Reading a nanobody interface one mutation at a time

The target is an aspartyl protease from Alteromonadales, or possibly one domain of it.

Target sequence: MNPVFKKAIIKFEMSETGHQIVNAKINGKPLRLILDTAAGSSVLDKSCLNDLNIIETLSDENAAGLGTPEHVMGNIEVSEIELAGIVYKNPSFVSLNLDHVQVAGGEEGVHGLLGSPFFSQHKCVIDFENHTLELLKS

Starting nanobody, numbered sequentially like the target: QVQLQESGGGLVQAGGSLRLSCAASGTSIRNRIVGWYRQAPGKEREFVATINSKGGTRYADSVKGRFTISRDNAKNTVYLQMNSLKPEDTAVYYCAVFVGLLIYDAYWGQGTQVTVSS

Every structure and binding effect described here is predicted by computation rather than measured.

What happens when the nanobody takes N52→F/L102→G, in CDR2 and CDR3 respectively?

Prediction: The pair ranks far worse than the start. Binder N52 hydrogen-bonds to target E16 and the backbone of target V103, while binder L102 rests against target L113. The variant has no reliable bound model. Either the added bulk at 52 or the missing side chain at 102 could be responsible.

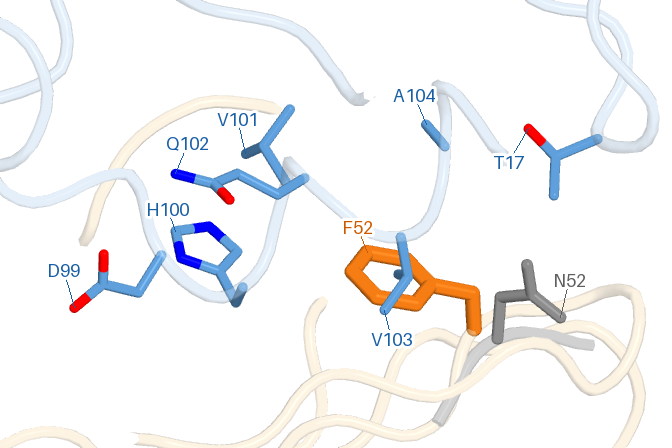
N52→F laid onto the earlier pose near target T17 and D99 through A104, with the old side chain gray, the new one orange and target residues blue. Dashes in these pictures mark polar contacts in a single prediction; the text goes by what most predictions agree on, which may be fewer bonds.

Staying with the starting design, what does K54→A do in CDR2?

Prediction: The ranking is essentially unchanged. The lysine only grazes target E16, and the alanine packs against it. A positive charge near a glutamate can look useful, but this one forms no salt bridge and appears dispensable.

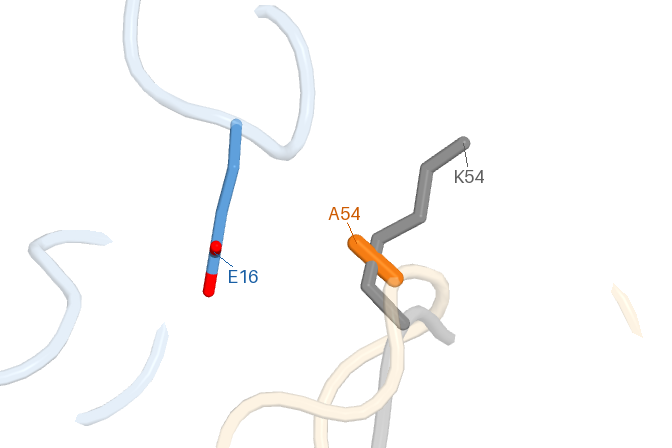
K54→A beside target E16.

How does the complex respond to L102→Y in CDR3?

Prediction: Predicted affinity falls sharply. The leucine's contact with target L113 gives way to a complex that cannot be modelled with confidence. Because this mutation comes alone, we can infer that the site suits a compact aliphatic side chain much better than a large ring with a polar tip.

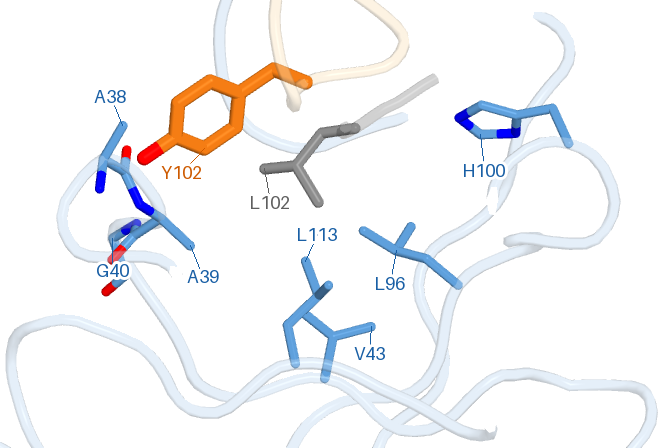
L102→Y laid onto the earlier pose, with target A39, V43, L96 and L113 nearby.

What about F98→L/L101→D, both in CDR3?

Prediction: The pair is predicted to destabilize the complex severely. Binder F98 lies against target H100. Binder L101 nestles among target H19, I34, V101 and L113, and its backbone hydrogen-bonds to H100. No dependable pose remains. Burying a carboxylate among mostly nonpolar neighbours is probably costly, though the lost aromatic ring may matter too.

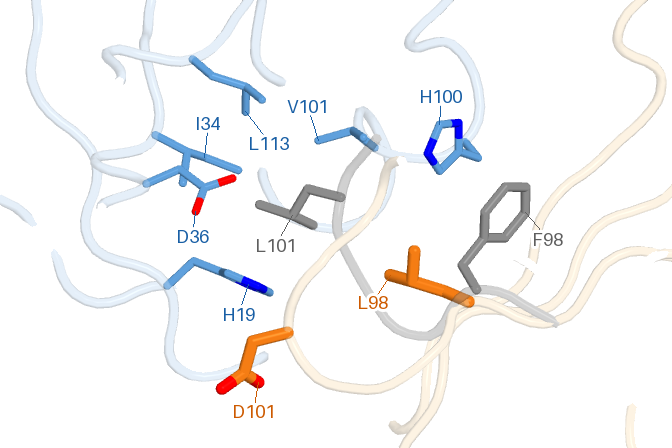
L101→D and F98→L laid onto the earlier pose among target H19, I34, H100, V101 and L113.

What follows from putting a proline into CDR3 with I103→P?

Prediction: The variant ranks better and becomes the running best. The isoleucine touches target H71 and H100. Proline keeps both, adds target L96 and gains a backbone hydrogen bond to H71. Its ring restricts the backbone, which may hold the loop in a shape that fits this surface.

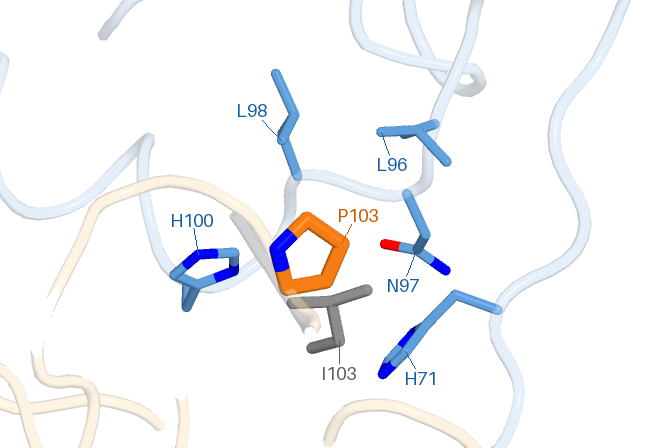
I103→P with target H71, L96 and H100.

And a proline next door, with L102→P?

Prediction: This mutation is predicted to diminish binding drastically. In the running best, binder L102 sits against target A39, and with proline there is no trustworthy placement. Proline cannot reach as far as leucine, and its backbone constraint may be unsuitable here. What helps at one position need not help at its neighbour.

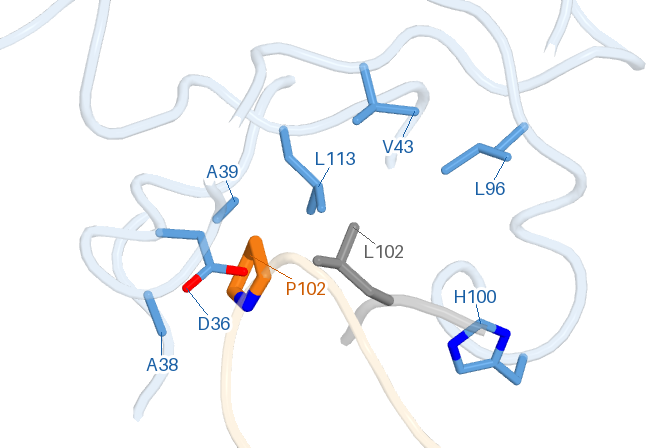
L102→P laid onto the earlier pose near target A39, V43, L96 and L113.

Back in CDR2, what is the effect of R58→K?

Prediction: The variant is level with the running best by the score, and R58 stays. Arginine hydrogen-bonds to the backbone of target Q102, G106 and E107 and packs against target Q102 and V103. Lysine retains only the packing, so those hydrogen bonds seem to contribute little overall.

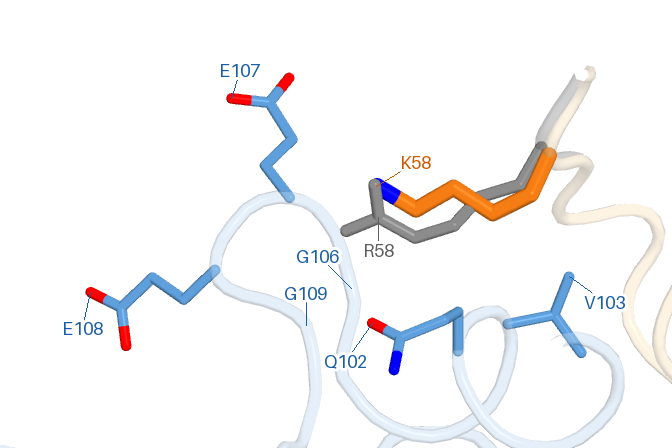
R58→K beside target Q102, V103, G106 and E107.

How does R32→K/N52→G, spanning CDR1 and CDR2, compare?

Prediction: It is superior by the score, and both mutations enter the running best. Binder position 32 has no persistent target contact before or after. Glycine at 52 gives up the hydrogen bonds to target E16 and V103 and only brushes target T17 and V103. Binder T50 also loses touch with V103. The contacts do not explain the gain, and neither mutation can be credited separately.

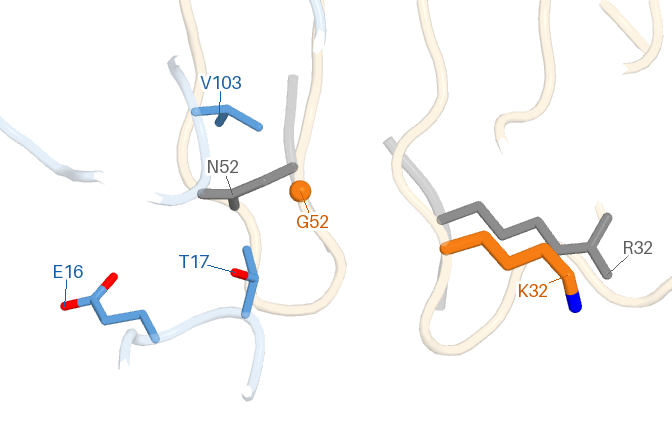
N52→G and R32→K, with target E16, T17 and V103.

What comes of changing adjacent CDR3 residues with L102→Y/P103→T?

Prediction: The pair ranks far below the running best. Beforehand, binder L102 meets target A39, and binder P103 meets target H71, L96 and H100. Afterwards the pose is too uncertain to read. Tyrosine at 102 was enough for such a drop in an earlier step, so we learn little about threonine.

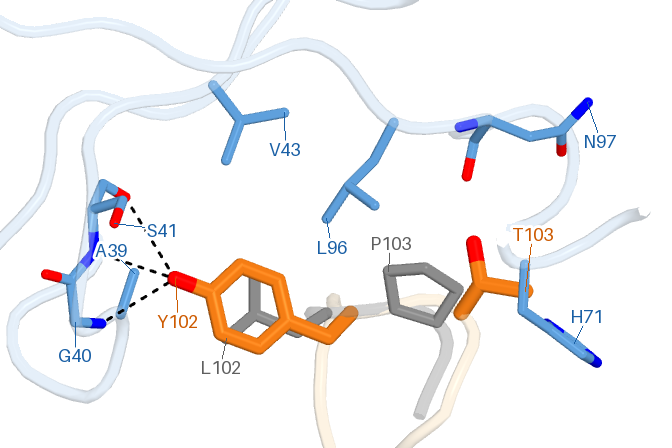
L102→Y and P103→T laid onto the earlier pose near target A39, V43, H71 and L96.

Where does R58→Y/L101→H, in CDR2 and CDR3, leave us?

Prediction: Predicted affinity falls, and neither mutation is kept. Tyrosine at 58 preserves the packing on target Q102 and V103 but loses a hydrogen bond to the target G106 backbone. Histidine at 101 gains hydrogen bonds to target H19 and D36 but no longer reaches target I34. New polar bonds may not repay the loss of a nonpolar fit, although the tyrosine could share the blame.

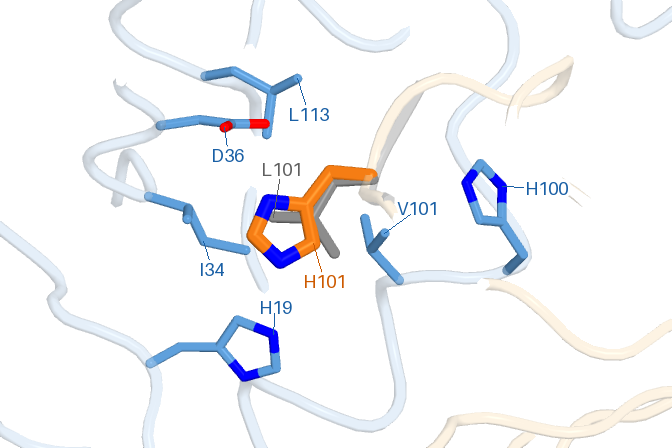
L101→H among target H19, I34, D36, H100, V101 and L113.

What does G56→R do in CDR2?

Prediction: It is predicted to boost binding and joins the running best. Glycine scarcely reaches target V103. Arginine forms a salt bridge with target E16 and lies along target V103, G106 and E107. Its length and positive charge plausibly suit this acidic patch.

Other contacts shift too. Binder I33 gains target H100, and binder K54 gains target T17. Binder R58 trades its contacts with target V103 and G106 for a salt bridge with target D99, while binder L101 loses target H19.

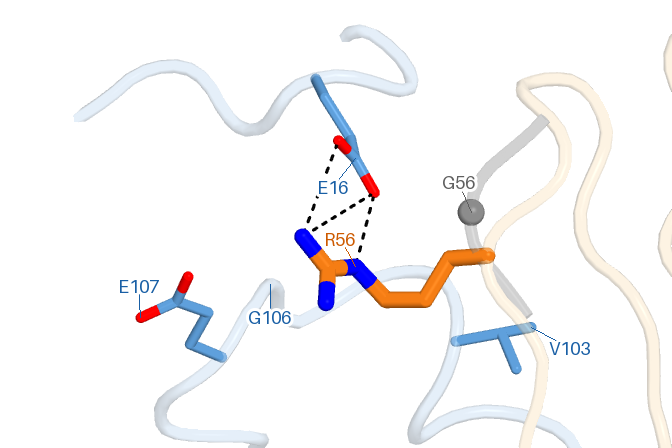
G56→R with target E16, V103, G106 and E107.

How does an aromatic ring fare in CDR3 with P103→F?

Prediction: The variant is inferior by the score, so proline stays. Phenylalanine keeps target H71 but loses target L96 and H100. Around H71, binder Y104 drops out of contact and binder Y37 comes in. As with the original isoleucine, a larger hydrophobic side chain seems to be no substitute for the proline's shape.

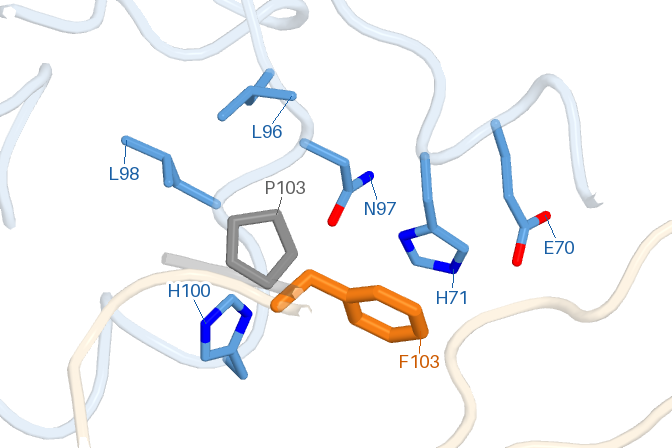
P103→F near target H71, L96 and H100.

What should we expect from F98→N/L101→M in CDR3?

Prediction: The pair is predicted to destabilize the complex greatly. Binder F98 packs against target H100, and binder L101 against target I34, V101 and L113, whereas the variant has no convincing bound arrangement. Methionine is still hydrophobic, which casts suspicion on the loss of the phenylalanine. However, both F98 replacements come with a change at 101, so its role is not isolated.

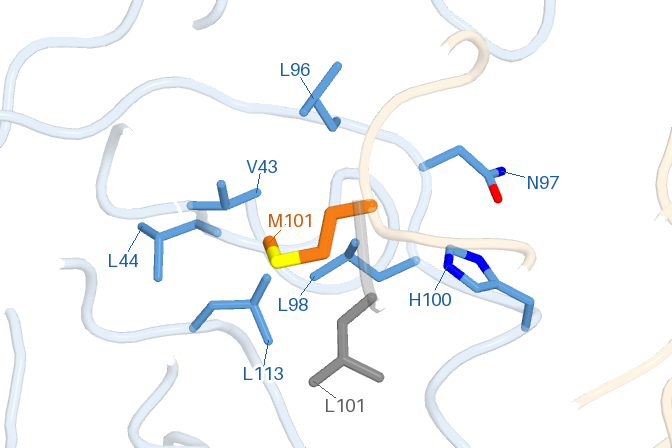
L101→M laid onto the earlier pose near target V43, L96, H100 and L113.

What happens with V34→L/K54→A, in CDR1 and CDR2?

Prediction: Predicted affinity rises, and the running best takes both mutations. Binder residue 34 makes no lasting target contact in either form. Alanine at 54 keeps target E16 and lets go of target T17. Binder T50 regains target V103, while binder F47 leaves target D99. K54→A alone was neutral earlier, so the leucine may help from within the nanobody. The background has changed since then, however, and the contacts do not settle the matter.

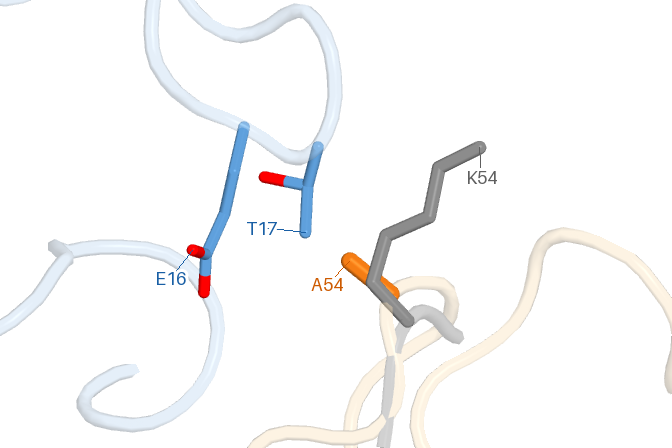
K54→A beside target E16 and T17.

What does swapping isomers with I33→L do in CDR1?

Prediction: The variant ranks worse and is set aside. Isoleucine touches both target H100 and V103, but leucine holds only H100. Gains elsewhere, of binder F47 on target D99 and binder L101 on target H19, do not compensate. Branching close to the backbone probably helps isoleucine fit against V103.

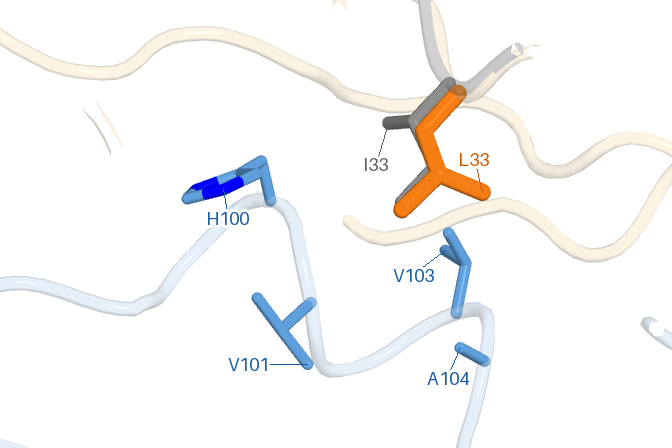
I33→L with target H100, V101, V103 and A104.

And what of R58→N in CDR2?

Prediction: Predicted affinity holds about steady, and the running best keeps its arginine. That residue packs against target Q102, whereas asparagine only skims target D99, Q102 and V103. Binder F47 picks up D99. Together with the lysine result, this suggests that position 58 needs neither a long side chain nor a charge.

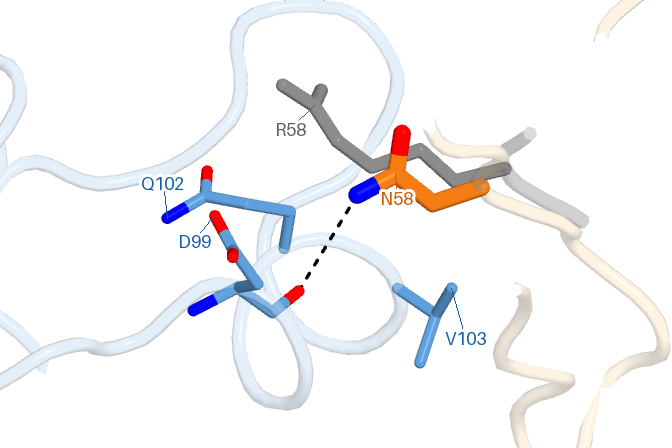
R58→N near target D99, Q102 and V103.

The best design overall carries R32→K/V34→L/N52→G/K54→A/G56→R/I103→P. It ranks far better than the start, and its interface is modelled with confidence.

Final sequence: QVQLQESGGGLVQAGGSLRLSCAASGTSIRNKILGWYRQAPGKEREFVATIGSAGRTRYADSVKGRFTISRDNAKNTVYLQMNSLKPEDTAVYYCAVFVGLLPYDAYWGQGTQVTVSS

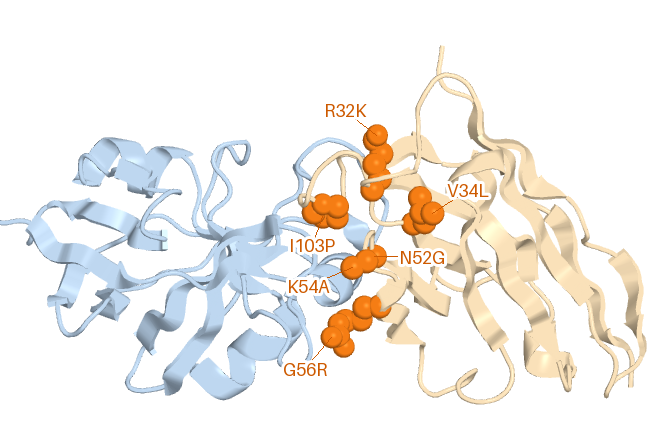
The whole final complex, with the target pale blue, the binder pale orange and the side chains that differ from the start as orange spheres.

So what does this target want from a binder? The predictions favor a closely fitted, largely nonpolar CDR3. Binder F98 lies on target H100, binder L101 meets target I34, V101 and L113, and binder L102 meets target A39. Proline is preferred at binder 103, against target H71, L96 and H100, and beside it binder Y104 covers target A63, A64 and H71.

Outside CDR3, the predictions favor isoleucine at binder 33, against target H100 and V103, and arginine at binder 56, reaching target E16. Small residues are accepted at binder 52 and 54, and 58 tolerates lysine or asparagine. In the framework, binder R45 pairs with target E70, though no step tests it.

The predictions argue against tyrosine or proline at binder 102, phenylalanine at 103 and leucine at 33. Replacing F98 or L101 also looks risky, although that evidence comes only from paired mutations. On this surface, side-chain shape appears to be a better guide than added hydrogen bonds.